# Side-chain replacements in a minibinder against an MPN domain-containing protein

The target is an MPN domain-containing protein from Gemmataceae.

Target sequence: MSPFERLVIPAPLLDEVVAHARDTLPHECCGLLAGRIADGSGTASVRYAIRNDAASETEYATNARDMLSAFRAMRDGGLELLAIYHSHPTSAPVPSRRDLASNTYGETASHLIVGFAATEPVVRAWWLTETGYREVELRVDTNDRSERS

Starting binder sequence: DEDDDDDDDDDDEELIELFEEMEEMLKEAKIKKKRKRRLRRKLKRMRREYRRSPKRDRRGRYRIFQAFFALYILIFRSIRR

The two are predicted to dock like this:
């Protein structure tokens, strides 16, 4: 089964993901979120921006050198990959047919999508399965100074 | 612009580095020898598949690289206690 049912992300880190997606428009961006898994939650603590070799409005292809560097950093830091993220420059943050067809990771990582269909970007997270997709509860941690620091 | 599309062109630096790192991880993995051998054979088969792939098939080569990274994740999780 999936290693967690909830993805927890600090607000500043989610802001970095959204900024990356916005700055890459009109092309898709991609990247990784890493952290720790405990008690059914994956808690992100690090983001790795990955070059999108597709340079495309409708698909992404993670750059191999950037991926290798990120995986080494995760290994050195004892962190687990929690999500591969990418953006939909003009559509909702729901997995497309291309996203499903391109998923070679199975359930080893979740997928976080930033969608720009609405005026403000919307972020949702998913497990991609053999038959489709299932949403991950995304929790944004907005108070990391007095209670969670 | 084509010349020798031999072994060297089929073994780019990222693939070589990734394969070597995964081999090192397997050495350190606390898993049964039978499973290590099975994973090592899978790695070699995937590398051979990459070498056979047409260089102009960027999409196919990309998918093989992604399969390597997916296997990397599985091996990494196997060495965690």
């Amino acid at each position: 089964m999936s290693p967690f049912e909830r993805l927890v992300i600090p607000a500043p880190l989610l802001d970095e993901v959204v900024a990356h997606a916005r700055d890459t428009l009109p092309h898709e961006c991609c990247g990784l979120l890493a952290g720790r898994i405990a008690d059914g939650s994956g808690t992100a603590s690090v983001r790795y921006a990955i070059r999108n070799d597709a340079a495309s409005e409708t698909e992404y292809a993670t750059n191999a050198r950037d991926m290798l560097s990120a995986f080494r950093a995760m290994r050195d830091g004892g962190l687990e990959l929690l999500a591969i993220y990418h953006s939909h420059p003009t559509s909702a943050p729901v997995p497309s047919r291309r996203d499903l067809a391109s998923n070679t990771y199975g359930e080893t990582a979740s997928h976080l999508i930033v969608g720009f269909a609405a005026t403000e970007p919307v972020v949702r997270a998913w497990w991609l399965t053999e038959t489709g997709y299932r949403e991950v509860e995304l929790r944004v941690d907005t108070n990391d100074r007095s209670e969670r620091s | 612009d084509e010349d020798d599309d031999d072994d060297d062109d089929d073994d780019d630096e990222e693939l070589i580095e990734l394969f070597e790192e995964m081999e090192e991880m397997l050495k350190e993995a606390k898993i049964k020898k039978k499973r290590k051998r099975r994973l090592r054979r899978k790695l070699k088969r995937m590398r051979r598949e990459y070498r056979r792939s047409p260089k102009r098939d960027r999409r196919g080569r990309y998918r093989i690289f992604q399969a390597f990274f997916a296997l990397y994740i599985l091996i990494f999780r196997s060495i965690r206690r």

All structures and effects here come from comparing computed predictions, not from measurement.

## Trial 1: Y62N, A70K and R77K

Together, Y62N, A70K and R77K are predicted to make the binder much less potent than the starting design. In the binder's third helix, Y62 packs against target A61 and hydrogen-bonds to target T62, whereas asparagine only grazes A61. Lysine at position 70 shifts from target Y105 to T104, and lysine at 77 loses arginine's salt bridge to target E80. Any of these may contribute, and none is kept.

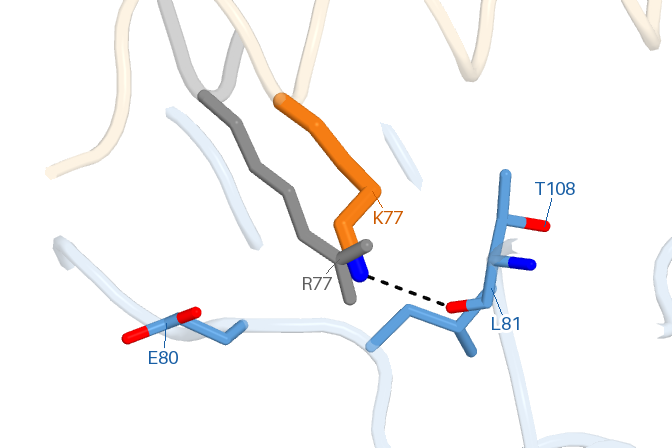
R77K near target E80, L81 and T108, with the old side chain gray, the new one orange and target residues blue. Dashes in these pictures mark polar contacts in a single prediction; some don't hold up in repeat predictions, and the text doesn't count them.

## Trial 2: E17Q, Y62N and F76Y

Introduced together, E17Q, Y62N and F76Y are a predicted setback for binding. Neutralizing E17, in the binder's first helix, removes its salt bridges to target R65 and R72. Binder N62 bonds to the backbone of target T62 but not its side chain. The new hydroxyl at position 76 reaches the backbone of target M74 and L79, apparently without offsetting these losses. The starting design stays.

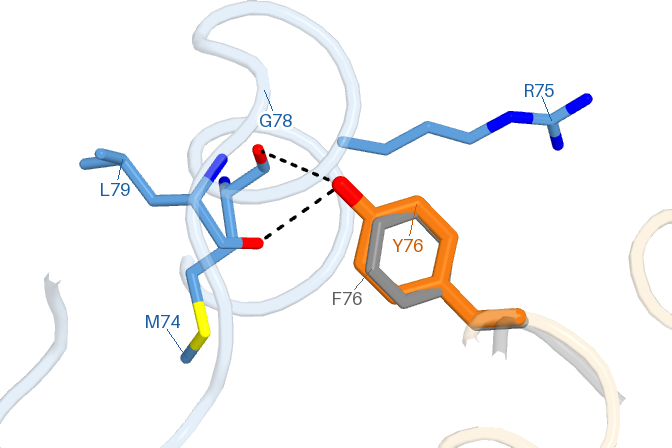
F76Y beside target M74, R75, G78 and L79.

## Trial 3: I73A

The I73A mutant looks about even with the starting design in the model. Isoleucine packs against target F71, L81, Y105 and T108, while alanine retains only L81. Despite its many neighbors, the larger side chain seems dispensable. The replacement is not adopted here.

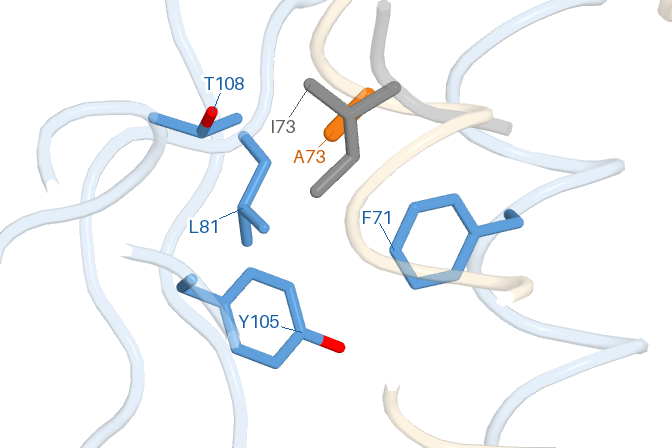
I73A among target F71, L81, Y105 and T108.

## Trial 4: Q66L

Q66L leaves the binder's predicted hold on the target looser. Leucine preserves the packing against target T104 and Y105 but cannot make glutamine's hydrogen bonds to target T62 and Y105. This isolated replacement suggests that the site needs the polar amide, and Q66 stays.

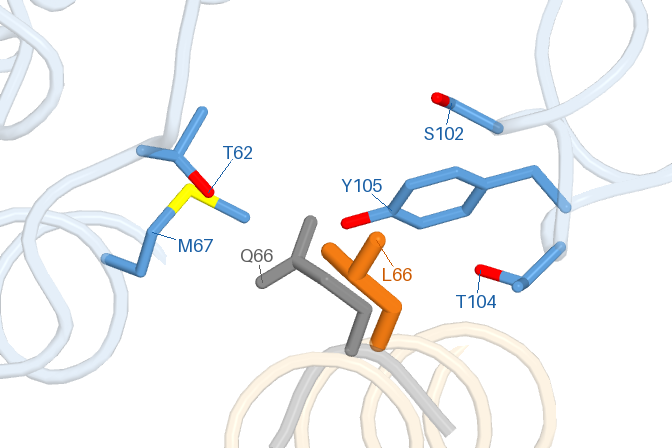
Q66L with target T62, M67, S102, T104 and Y105.

## Trial 5: F65S

Modelled alone, F65S looks like a large downgrade. The phenylalanine rests on target A64, whereas serine makes no lasting contact. The binder's first helix also loses contacts with target A64, R65 and L68, so the ring may help to seat both helices. It is retained.

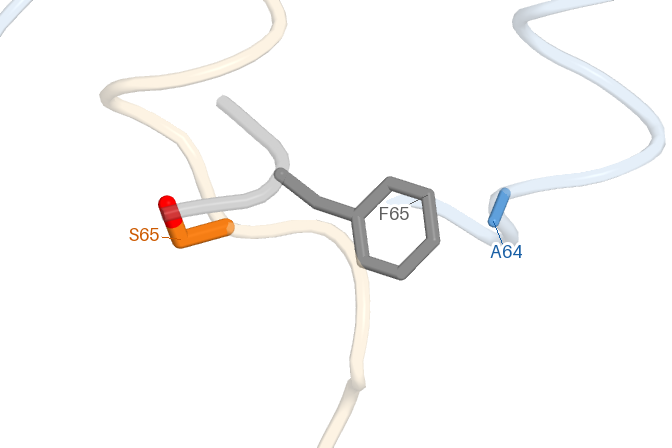
F65S opposite target A64.

## Trial 6: E14N, R63S and A67L

Relative to the starting design, E14N, R63S and A67L are predicted to disfavor complex formation. Binder N14 gives up a salt bridge to target R65 and packs on target L68 instead. Serine at 63 loses a hydrogen bond to the backbone of target A101, and leucine at 67, like alanine, hardly reaches target T104. The effects cannot be separated, and all are dropped.

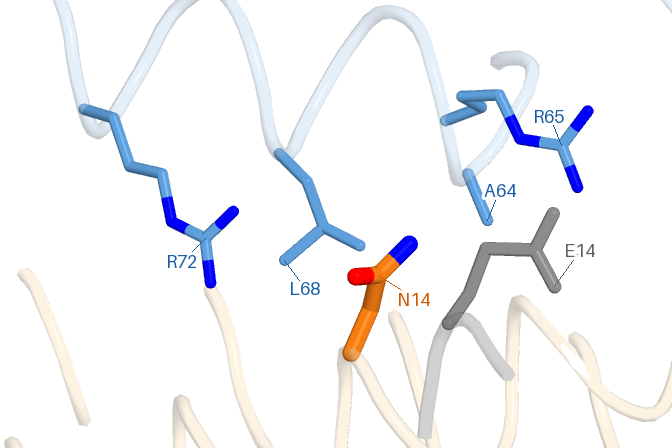
E14N near target A64, R65, L68 and R72.

## Trial 7: L18N, E28M and A70L

L18N, E28M and A70L are expected to render the binder less potent. Binder N18 still meets target L68 and adds a hydrogen bond to target R72, while L70 extends its packing from target Y105 to T108. Methionine, however, forfeits the salt bridge from binder E28 to target R75, one plausible cost. The starting design stands.

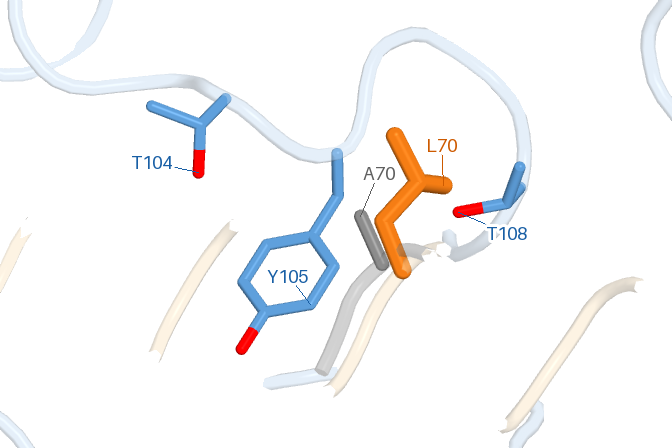
A70L beside target T104, Y105 and T108.

## Trial 8: D11M, F69L and I73A

In combination, D11M, F69L and I73A are a computed improvement for binding. Aspartate at 11 has no steady partner, whereas methionine lies across target A64, R65 and L68. Leucine at 69 keeps the nonpolar contact with target M67 and F71, and alanine at 73 still touches target L81. Since I73A alone is neutral, the gain probably involves one or both of the others. This becomes the best design so far.

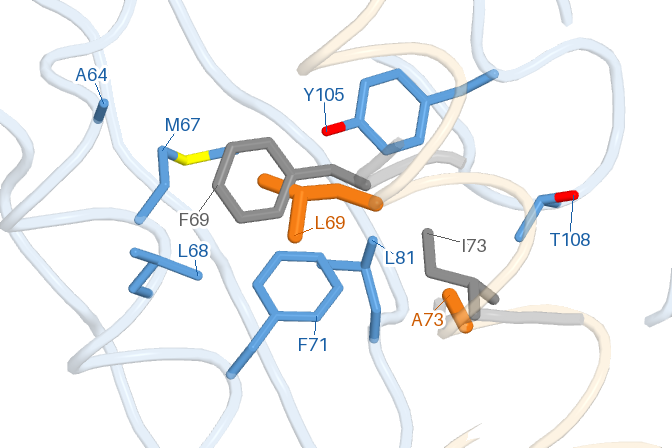
F69L and I73A facing target A64, M67, L68, F71, L81, Y105 and T108.

## Trial 9: D7E, E14A and L74F

The mutant carrying D7E, E14A and L74F looks like a step forward in the predictions. Alanine at 14 exchanges a salt bridge to target R65 for packing on target A64, while binder E17 regains R65 and binder E21 pairs with target R72. Position 7 stays clear of the target, and position 74 still only brushes target T108. A better-seated first helix may explain the gain, though no replacement is isolated. All are carried forward.

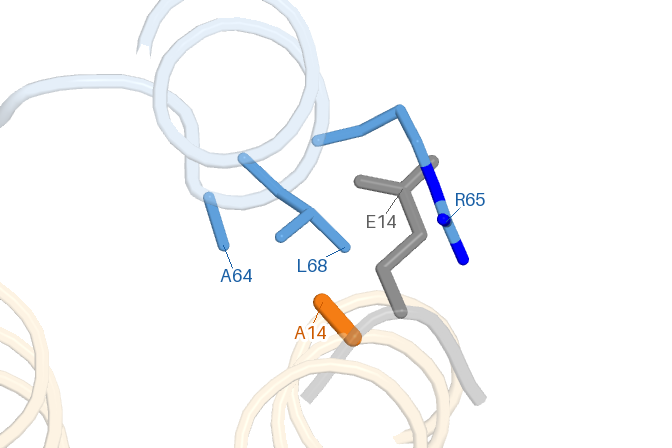
E14A near target A64, R65 and L68, with the old binder laid onto the new pose.

## Trial 10: E21Q, Q66M and L69E

E21Q, Q66M and L69E leave the predicted hold much looser than that of the best design so far. Binder Q21 cannot form salt bridges with target R72 and R75, and M66 lacks the amide that bonds to target T62 and Y105. Binder E69 finds a hydrogen bond to target T62 but places a charge against nonpolar target M67 and F71, which is probably costly. The set is discarded.

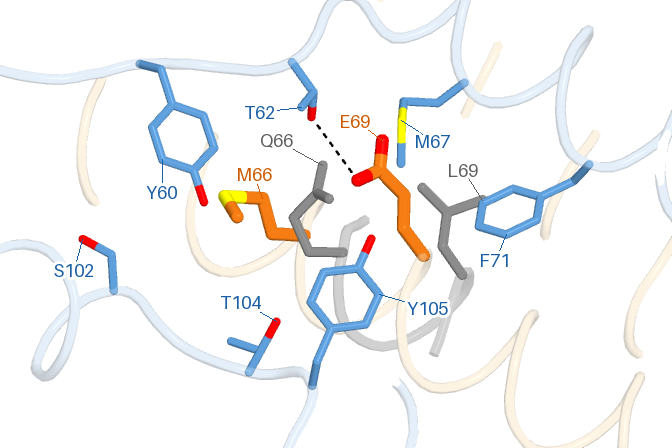
L69E and Q66M amid target Y60, T62, M67, F71, S102, T104 and Y105.

## Trial 11: E21D, F65R and F76L

Modelled together, E21D, F65R and F76L look like a downgrade. Binder D21 keeps the salt bridge to target R72 but not R75. Arginine at 65 scarcely reaches target A64, and leucine at 76 packs on target M74 and R75 rather than R75 and G78. Given trial 5, losing binder F65 is a likely cause. None is kept.

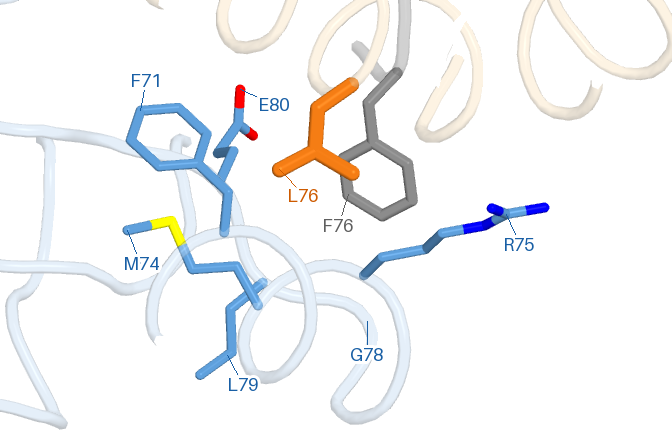
F76L beside target F71, M74, R75, G78, L79 and E80.

## Trial 12: M11V, A70Y and Y72E

Relative to the best design so far, M11V, A70Y and Y72E strongly disfavor complex formation in the model. Binder V11 still packs on target A64, and Y70 spreads over target T104, Y105 and T108. Glutamate at 72, however, all but loses tyrosine's contact with target F71. That loss or the added bulk at 70 may be responsible, and the set is dropped.

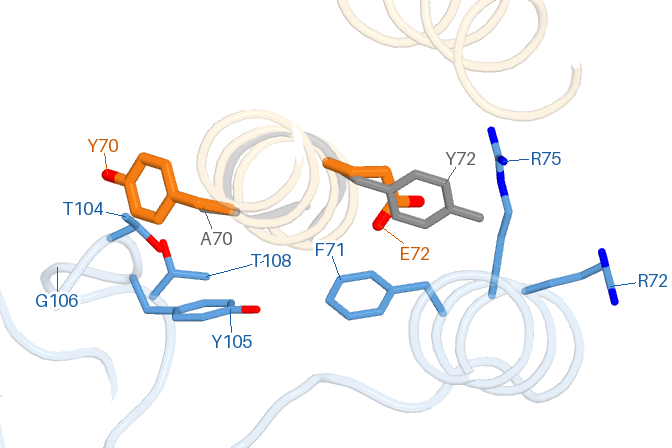
A70Y and Y72E near target F71, R72, R75, T104, Y105, G106 and T108.

## Trial 13: L18N, F65M and F74N

L18N, F65M and F74N are predicted to make the binder far less potent. Each keeps its partner: target L68, A64 and, marginally, T108, respectively. These direct contacts do not explain the result, although binder E17 loses target R65 and L68, as it does with F65S. The best design so far is unchanged.

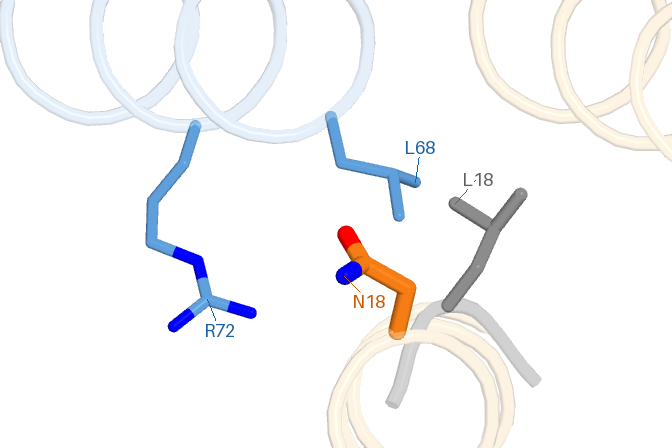
L18N next to target L68 and R72.

## Trial 14: E13K, F65Y and A73R

Introduced together, E13K, F65Y and A73R are a major predicted setback. Lysine at 13 puts a positive charge near target R65. Binder R73 packs on target F71, L81 and Y105 and bonds to T108. Binder Y65 gains hydrogen bonds to target T62, while binder Q66 loses its bonds to target T62 and Y105. The new interactions may displace more useful ones, and none of the replacements is adopted.

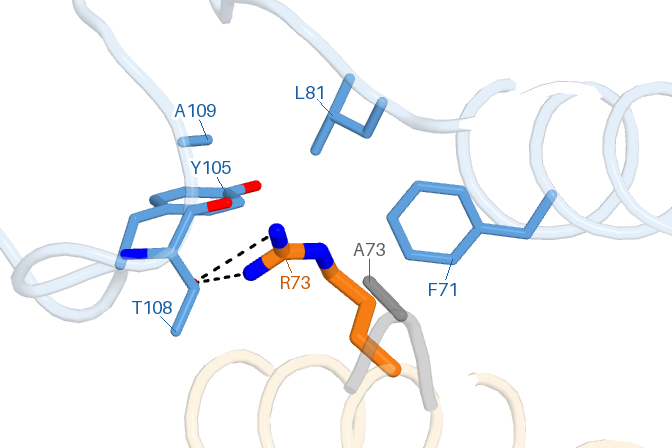
A73R among target F71, L81, Y105, T108 and A109.

## Trial 15: M11N, L69H and R80L

The variant with M11N, L69H and R80L looks like a long step backward in the model. Binder N11 nearly loses target A64, and H69 sets a polar ring against target M67 and F71 while losing Y105. Leucine at 80 removes a like-charge approach to target R36, but also a salt bridge to target E80 and a hydrogen bond to the backbone of G78. The cost may be shared, and all are discarded.

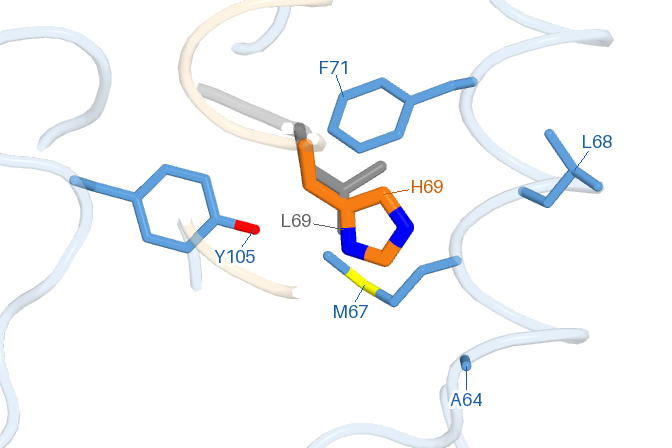
L69H facing target A64, M67, L68, F71 and Y105.

## Trial 16: E21D

E21D leaves the predicted hold tighter than that of the best design so far. The shorter acid keeps its salt bridge to target R72 and trades the one to target R75 for a backbone hydrogen bond. Binder E17 gains packing on target R72, and binder R77 on target P3, suggesting a closer fit. The replacement is carried forward, and its effect alone implies that the setback in trial 11 arose from its companions.

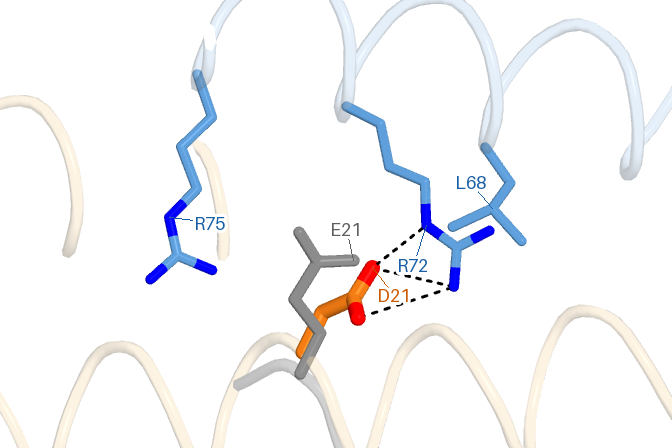
E21D with target L68, R72 and R75.

## Trial 17: D10E, Y62D and Q66L

Modelled as a set, D10E, Y62D and Q66L look like a downgrade. Binder E10 gains a salt bridge to target R65, but binder D62 and L66 both lose their hydrogen bonds to target T62. The new aspartate also approaches target D53, a probable repulsion. The result agrees with Q66L alone, and the set is not kept.

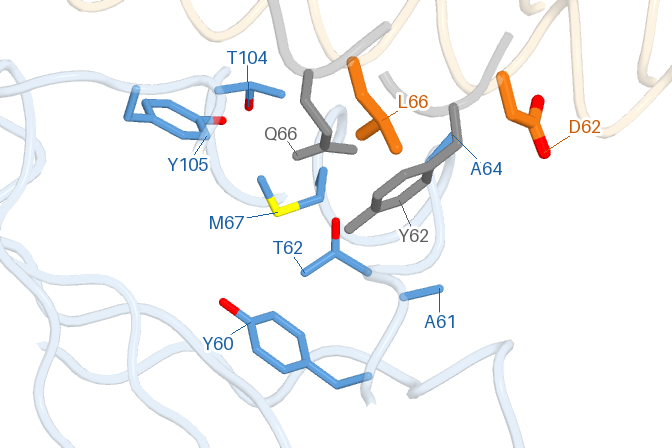
Q66L and Y62D near target Y60, A61, T62, A64, M67, T104 and Y105.

## Trial 18: D3Y

Relative to the best design so far, D3Y is predicted to leave complex formation essentially unaffected. Neither residue, in the loop at the binder's N-terminus, makes steady contact with the target, which probably explains the indifference. D3 stays.

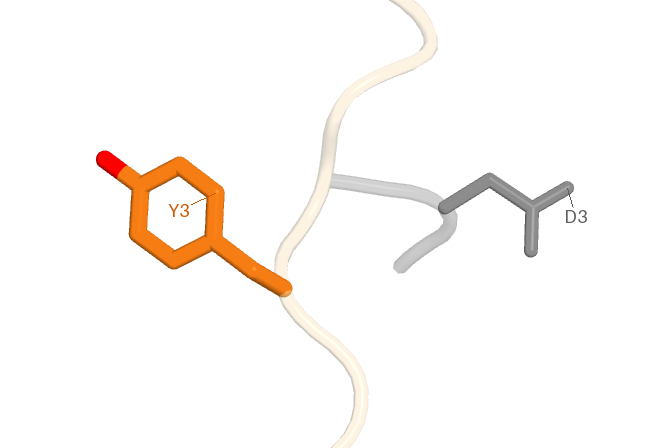
D3Y, with the old binder laid onto the new pose and no target residue near enough to draw.

## Trial 19: Y62D, Q66E and F68V

Y62D, Q66E and F68V are expected to render the binder much less potent. Binder D62 has no steady target contact, and E66 packs on target Y105 without glutamine's hydrogen bonds. Position 68 is off the interface with either side chain. Losing the bonds around target T62 is the likeliest explanation, and the replacements are dropped.

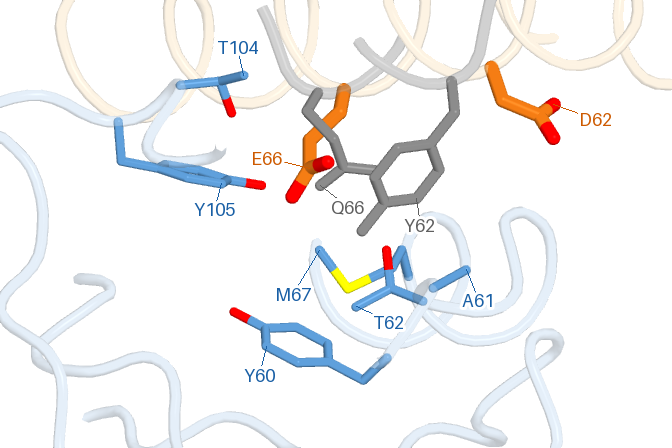
Q66E and Y62D near target Y60, A61, T62, M67, T104 and Y105.

## The final design and what the target favors

The best design overall comes from trial 16 and carries D7E, D11M, E14A, E21D, F69L, I73A and L74F. It is predicted to bind far better than the start, with a confidently modelled interface.

Final binder sequence: DEDDDDEDDDMDEALIELFEDMEEMLKEAKIKKKRKRRLRRKLKRMRREYRRSPKRDRRGRYRIFQAFLALYAFIFRSIRR

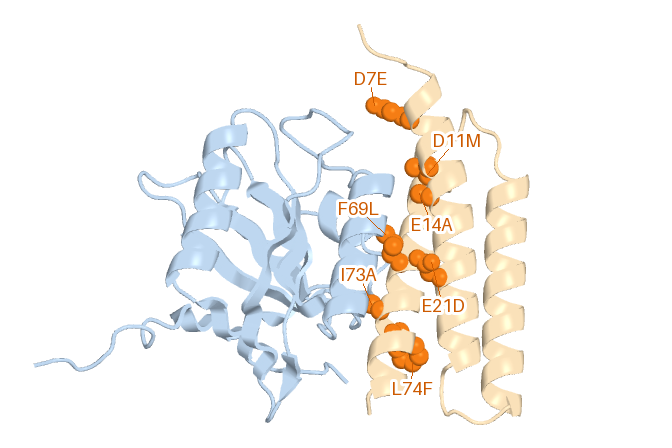
The final complex, with the target pale blue, the binder pale orange and the side chains that differ from the start as orange spheres.

Along the binder's first helix, the predictions favor acids at 13, 17, 21 and 28 facing target R65, R72 and R75, with aspartate preferred to glutamate at 21. Nonpolar M11, A14 and L18 cover target A64 and L68.

In the third helix, the firmest evidence supports binder F65 against target A64 and binder Q66 bonding to target T62 and Y105. Grouped trials also favor tyrosine at 62, a nonpolar residue at 69 and an aromatic ring at 72, the last two against target F71. Alanine suffices at 70 and 73, while binder F76 lies on target R75 and binder R77 pairs with target E80.

The predictions argue against neutralizing the acids at 17, 21 and 28, putting polar groups at 69, or giving up the side chains at 62, 65 and 66. Added bulk at 70 or 73 makes more contacts, but appears only in variants predicted to bind less well.